User: The target is a DUF2007 domain-containing protein from unclassified Rickettsiales.
Target sequence: MKILVKTNELIFLSWVKHQLNQNDINFLVFDEFISSTEGNINAFPVRVLVSENDYEKAKKLITRKESTEN
Starting antibody Fv, numbered sequentially along each chain: VH: EVQLVESGGGLVQPGGSLRLSCAASGYTFTDYFMHWVRQAPGKGLEWVGMILPYPGLTRFNPNFKDRFTISADTSKNTAYLQMNSLRAEDTAVYYCATGGGPGFYLDYWGQGTLVTVSS VL: DIQMTQSPSSLSASVGDRVTITCKSSQSLYYSNTGKNALAWYQQKPGKAPKLLIYWASSLESGVPSRFSGSGSGTDFTLTISSLQPEDFATYYCQQGLTLPLTFGQGTKVEIK

Folding the sequences together gives this model.
Amino acid sequence: MKILVKTNELIFLSWVKHQLNQNDINFLVFDEFISSTEGNINAFPVRVLVSENDYEKAKKLITRKESTEN
Amino acid sequence: EVQLVESGGGLVQPGGSLRLSCAASGYTFTDYFMHWVRQAPGKGLEWVGMILPYPGLTRFNPNFKDRFTISADTSKNTAYLQMNSLRAEDTAVYYCATGGGPGFYLDYWGQGTLVTVSS
Amino acid sequence: DIQMTQSPSSLSASVGDRVTITCKSSQSLYYSNTGKNALAWYQQKPGKAPKLLIYWASSLESGVPSRFSGSGSGTDFTLTISSLQPEDFATYYCQQGLTLPLTFGQGTKVEIK
Repeated sequence: MKILVKTNELIFLSWVKHQLNQNDINFLVFDEFISSTEGNINAFPVRVLVSENDYEKAKKLITRKESTEN
Repeated sequence: EVQLVESGGGLVQPGGSLRLSCAASGYTFTDYFMHWVRQAPGKGLEWVGMILPYPGLTRFNPNFKDRFTISADTSKNTAYLQMNSLRAEDTAVYYCATGGGPGFYLDYWGQGTLVTVSS
Repeated sequence: DIQMTQSPSSLSASVGDRVTITCKSSQSLYYSNTGKNALAWYQQKPGKAPKLLIYWASSLESGVPSRFSGSGSGTDFTLTISSLQPEDFATYYCQQGLTLPLTFGQGTKVEIK
């Protein structure tokens, strides 16, 4: 599993999950519960992990304009 | 072709309310953020807030948090800006703009709709 | 909040001139997830919406003429127009996309000399 993104911005996290789900890419989310429930959002960033096999596809998906390179 | 069309602007008295609409077409509405950005006459750009249309999460510039709300109707591909307790300083052209991904850059913009708050 | 300061506020230039606009942020715009700086440049003509020119500090948006280029990193960024054309007389804005709220520079008006 490789880290795709680290973020404490929940609206961006929600967008990433949406993109991965819409493209049938399995992912894991670490520390989401801790970050969302502490009241102080300065905890460790939430991490989204994908398989090594899916990493390049997932990366292109969430950075689409940068993936226009052939 | 991506198109964003704002509507609902007009003249309103201080303390009044107005709802702006942003009709989106040419892309998957739920896949991208929708932002509202305003520009007072002769002034620069000010970010008002954003929504991710599904599941409906919002973020606001703190200057507007308690007076403005943002919503979306995914069945109509339309985002809304509800403005309450309007003040003269809210007079501006209001744009919707869409984008996605990290960096929050704004790929496509509507033509804008003018809101005038005048006694 | 990240403050964005553009320089100059306005400039006068002739067709064919090389134009340089700078943008300074109050903190680094480096984004570790991409290894790039979260800075965009927009062009706005009177009565029109802004148009995206540059994203990630130096990436040219599709359909934007190659005379536009962006550079810089950290807190200091530059938009360059290598040979100013009549359609380039406009106001230019930088925008940081690292943190919410999103913030813009105050704008740089490029006028006919």

Expert: The structures and binding changes here all come from computation on predicted interfaces, not from measurement.

User: True or false: compared with the starting template, VH P102→K changes predicted binding very little.

Expert: False; predicted binding deteriorates sharply. P102, in CDR-H3, rests against the target's F12 and T63, whereas the lysine mutant cannot be placed reliably. Proline probably both stiffens the loop and offers F12 a compact nonpolar surface, and a flexible, charged lysine does neither.

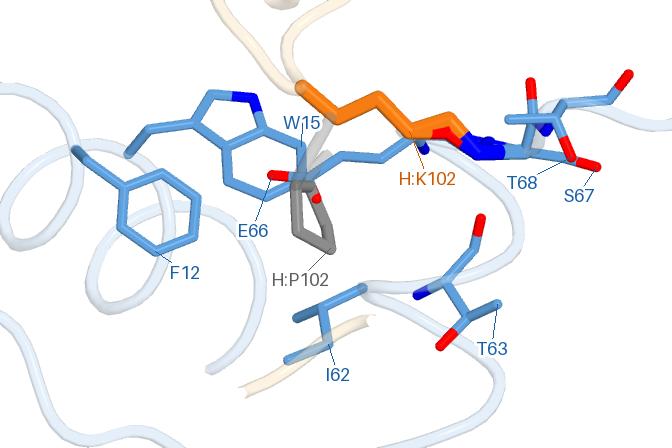
VH P102→K near target F12, W15 and T63, with the old side chain gray, the new one orange and target residues blue. In every panel, a dashed line is a polar contact in that particular model; a bond that most other predictions lack is treated as absent in the text.

User: Compare the VH D31→V mutant with the template: which is predicted to bind more tightly?

Expert: The template, by a wide margin. D31, in CDR-H1, hydrogen-bonds to the target's H18 and, through backbone bonds, to W15 and Q19. The mutant's position is uncertain, but valine has no polar side chain to offer H18, which may explain the loss.

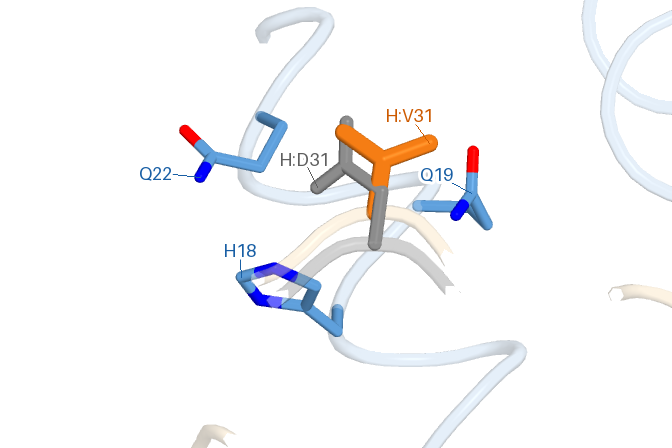
VH D31→V beside target H18, Q19 and Q22.

User: Tell me plainly whether VH F104→S with VL N33→F helps or harms.

Expert: It harms predicted binding. F104, in CDR-H3, only grazes the target's F12. N33, in CDR-L1, touches target V5 and hydrogen-bonds with the K6 backbone and K59. No dependable structure emerges. Phenylalanine cannot reproduce asparagine's side-chain hydrogen bonding, but either substitution could be responsible.

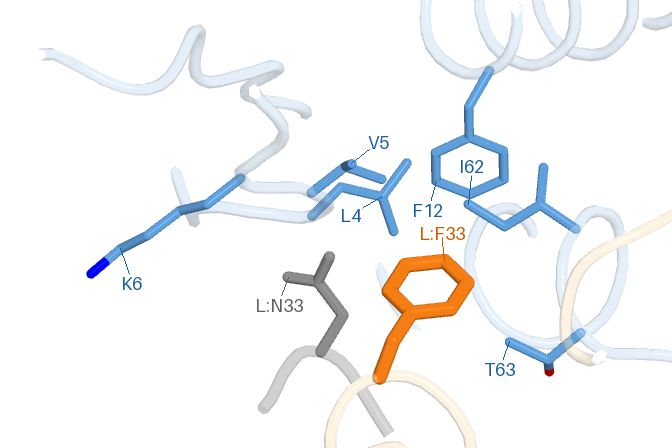
VL N33→F near target L4, V5 and K6.

User: Determine whether predicted binding rises after VH D31→Y.

Expert: No, it falls, though less steeply than with valine. Again the mutant has no trustworthy placement. Tyrosine can hydrogen-bond, but its hydroxyl sits beyond a bulky ring, so the two results suggest that target H18 suits a short polar partner.

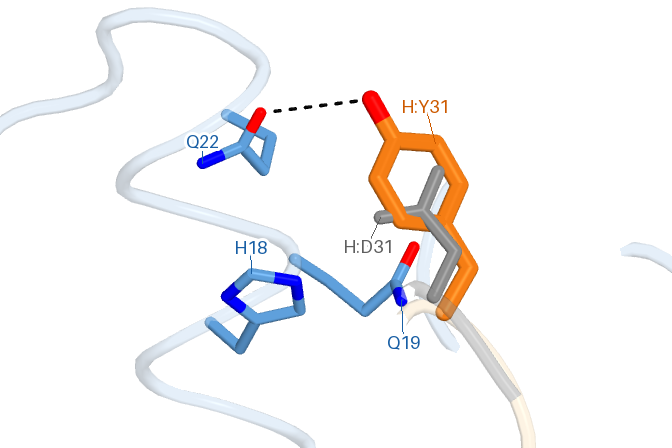
VH D31→Y beside target H18, Q19 and Q22.

User: Would you expect VH F104→G with VL S59→N to loosen the hold?

Expert: Yes, the predicted hold loosens, and the binding geometry becomes unclear. S59, in CDR-L2, has no lasting target contact, and F104 only skims target F12. Both mutants lacking this ring fare worse, hinting that it supports CDR-H3, although neither isolates it.

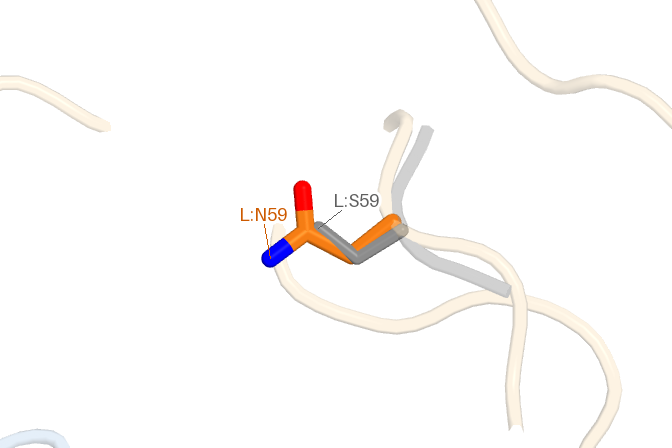
VL S59→N, with no target residue close enough to draw.

User: True or false: VH L52→F with VH Y105→W changes predicted binding very little.

Expert: False; predicted binding improves, and this mutant becomes the template. In CDR-H2, F52 keeps leucine's contacts with I11, S14 and W15 on the target helix and also reaches H18. In CDR-H3, W105 lies against target K65, which tyrosine only brushed. Larger rings plausibly cover more surface at both sites, but their contributions cannot be separated.

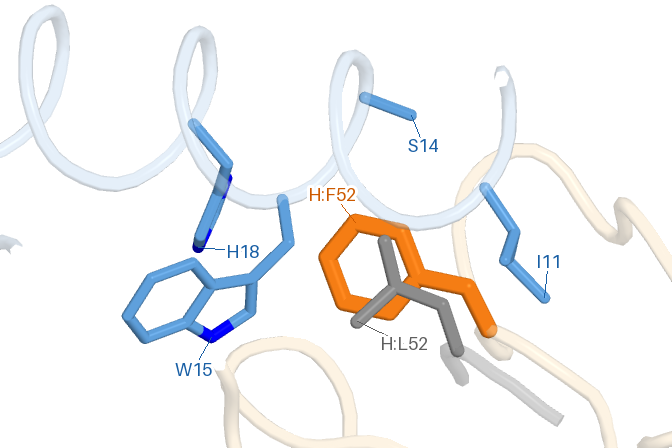
VH L52→F beside target I11, S14, W15 and H18.

User: Compare the mutant carrying VH F33→L and VH F52→L with the template: which binds more tightly?

Expert: The template is predicted to, by far. F33, in CDR-H1, and F52 both press against target I11 and W15, and the double mutant has no convincing fit. Smaller leucines may leave that hydrophobic patch poorly covered. The starting design accommodates L52, which casts suspicion on F33→L without proving it.

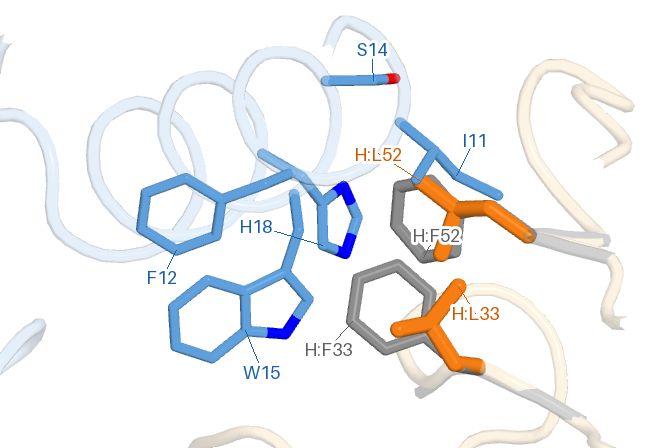
VH F52→L and F33→L, laid onto the earlier design's pose, near target I11, F12 and W15.

User: Does VH D107→W help or harm?

Expert: Neither, really; predicted binding is about level, so D107 stays. This CDR-H3 aspartate forms a salt bridge with the target's K65, while tryptophan leans on the lysine instead. VL E61 also settles against K65 as VL Y55 loses touch with it. The exchanges seem to cancel.

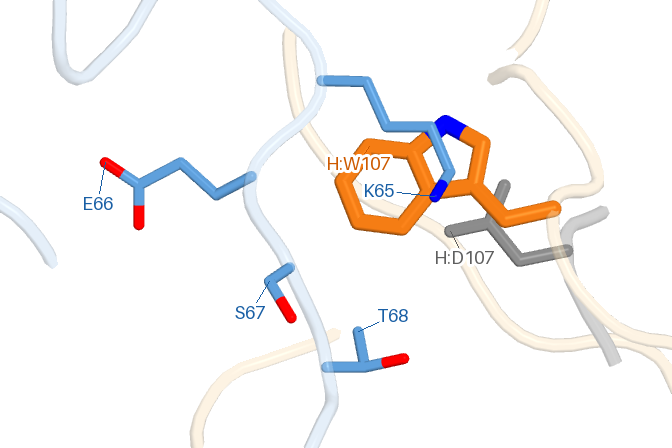
VH D107→W near target K65 and E66.

User: Determine whether predicted binding rises after VH L57→H with VH G101→L.

Expert: No, it falls steeply, leaving no reliable arrangement. L57, in CDR-H2, nestles against target L10 and I11, while G101, in CDR-H3, lightly touches F12, W15 and R64. Histidine may be too polar for the first site, or leucine too large for the second.

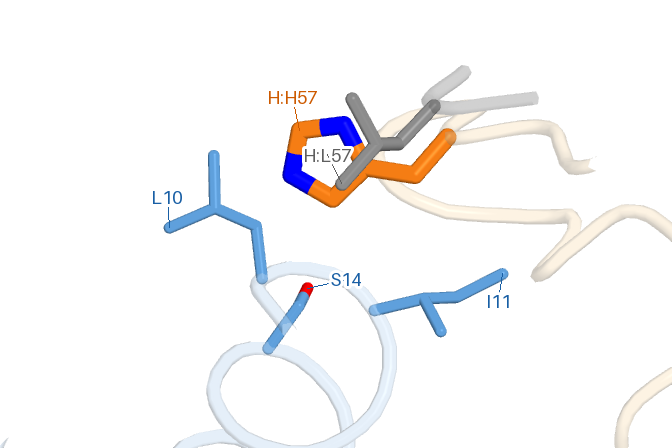
VH L57→H near target L10, I11 and S14.

User: Would you expect VH L57→I with VH G101→L to loosen the hold?

Expert: Yes, it loosens greatly in the prediction, again without a settled structure. Isoleucine preserves the hydrophobic character facing target L10 and I11, so the shared G101→L is the likelier cause, though isoleucine's different branching could matter too.

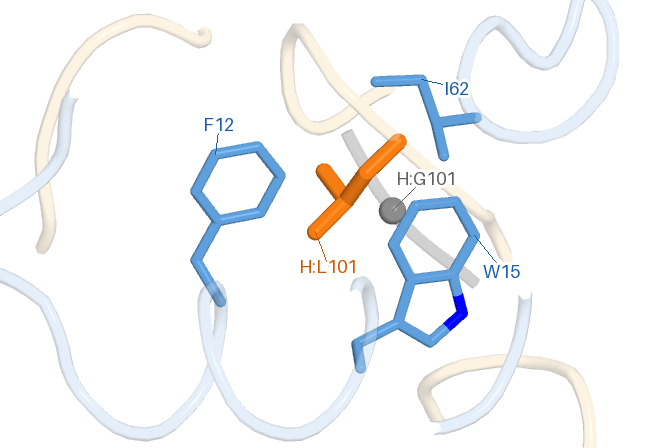
VH G101→L near target F12, W15 and I62.

User: True or false: VL Y55→D changes predicted binding very little.

Expert: False; predicted binding improves, and the template takes on D55. This framework position already touches the target's K65, and aspartate keeps that contact while adding a salt bridge. VL E61 also closes against K65 and VH Y32 hydrogen-bonds to target E66, although VH L57 slips off L10. Charge pairing is a plausible source of the gain.

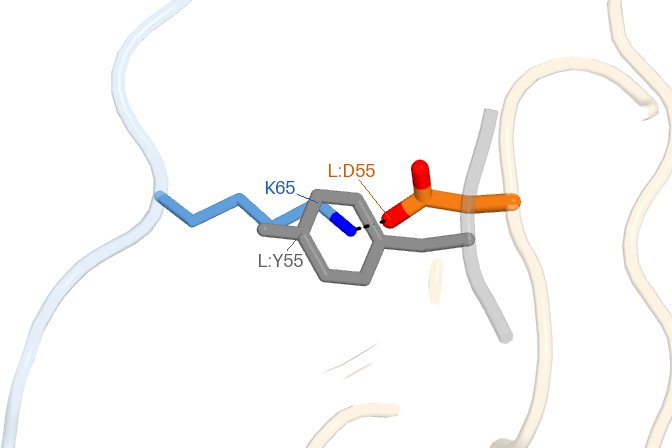
VL Y55→D beside target K65.

User: Compare the VH P102→G mutant with the template: which is predicted to bind more tightly?

Expert: The template, by a long way. Proline sits against target F12, whereas glycine only brushes F12, W15 and I62. The binder shifts, separating VH Y32 from target E66 and loosening VL E61's contact with K65. Together with the lysine result, this suggests that proline's rigid ring matters.

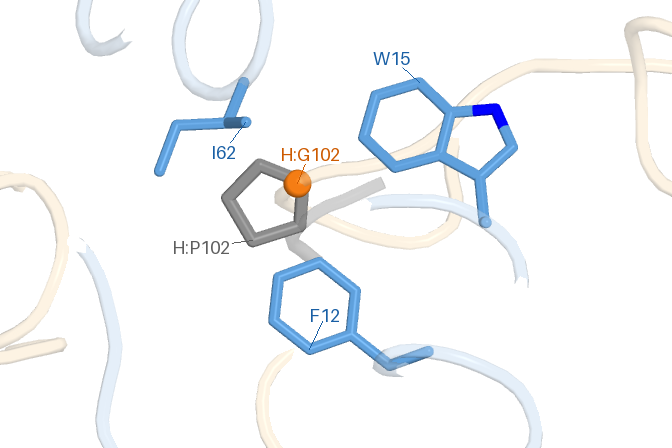
VH P102→G near target F12, W15 and I62.

User: Tell me plainly whether VH G101→V helps or harms.

Expert: It harms predicted binding severely, and the mutant's placement is unresolved. G101 lies just within reach of target F12, W15 and I62. There may be no room for a side chain, or the loop may need a backbone shape that only glycine adopts easily. Either would fit both G101→L mutants too.

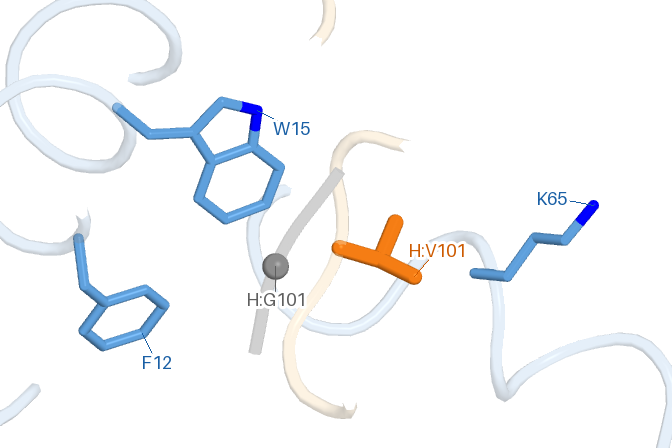
VH G101→V near target F12, W15 and K65.

User: Determine whether predicted binding rises after VH R59→G with VL S59→Y.

Expert: No, it drops heavily. R59, in CDR-H2, forms a salt bridge with target E9 and lies along I11; glycine retains only a faint touch on I11. VH D31 also loses its backbone bond to Q19, and VH Y32 leaves E66. Neither serine nor tyrosine at VL 59 holds a target contact, so losing arginine is the likelier cause.

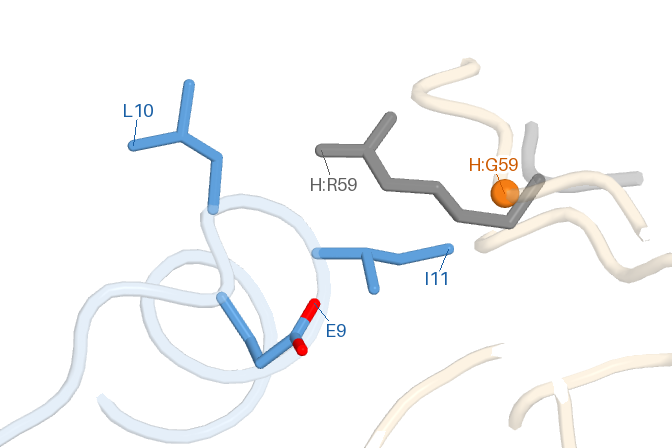
VH R59→G near target E9, L10 and I11.

User: Would you expect VH P55→D with VH D107→W to loosen the hold?

Expert: No, it tightens the predicted hold, and both are kept. In CDR-H2, D55 hydrogen-bonds to target S14, which proline only skimmed, and neighboring VH Y54 gains contact with H18. W107 lies against target R64 and K65. D107→W alone was neutral earlier, but D107 has no stable target contact in this template, so replacing it may now cost less. Either substitution, or both, could supply the gain.

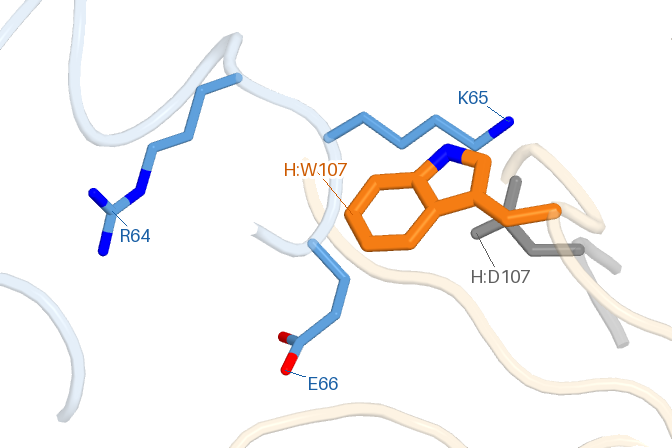
VH D107→W near target R64, K65 and E66.

User: Which design is best overall, and what does this target want?

Expert: That last mutant, which is predicted to bind far better than the start, with a confidently modelled interface. It carries VH L52→F, P55→D, Y105→W and D107→W, plus VL Y55→D.
Its sequence: VH: EVQLVESGGGLVQPGGSLRLSCAASGYTFTDYFMHWVRQAPGKGLEWVGMIFPYDGLTRFNPNFKDRFTISADTSKNTAYLQMNSLRAEDTAVYYCATGGGPGFWLWYWGQGTLVTVSS VL: DIQMTQSPSSLSASVGDRVTITCKSSQSLYYSNTGKNALAWYQQKPGKAPKLLIDWASSLESGVPSRFSGSGSGTDFTLTISSLQPEDFATYYCQQGLTLPLTFGQGTKVEIK

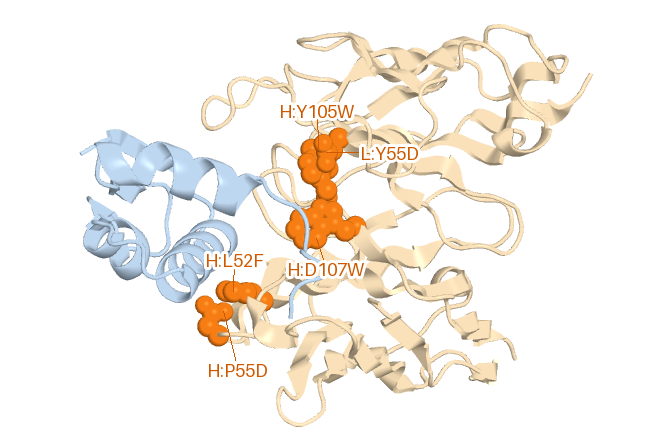
The whole final complex, with the target pale blue, the binder pale orange and side chains that differ from the start as orange spheres.

The predictions favor broad hydrophobic coverage of the target helix around I11 and W15, with aromatic rings at VH 33 and 52, supported by VH M50 and L57. Beside target F12 they favor glycine at VH 101, proline at 102 and probably phenylalanine at 104.

Around that core, they favor short polar partners: VH D31 for H18, VH D55 for S14 and VL N33 for the K6 backbone. Target E9 pairs with VH R59. The loop bearing R64 and K65 suits acidic and aromatic neighbors, with VL E61 and VH W107 making the final contacts. VL D55 and VH W105 arrive in improved mutants, though neither is among the final model's clear contacts.

The predictions most clearly disfavor adding a side chain at VH 101 or replacing VH P102 or D31. On the weaker evidence of paired substitutions, they also argue against shrinking VH F33 or F104 and giving up VH R59 or VL N33.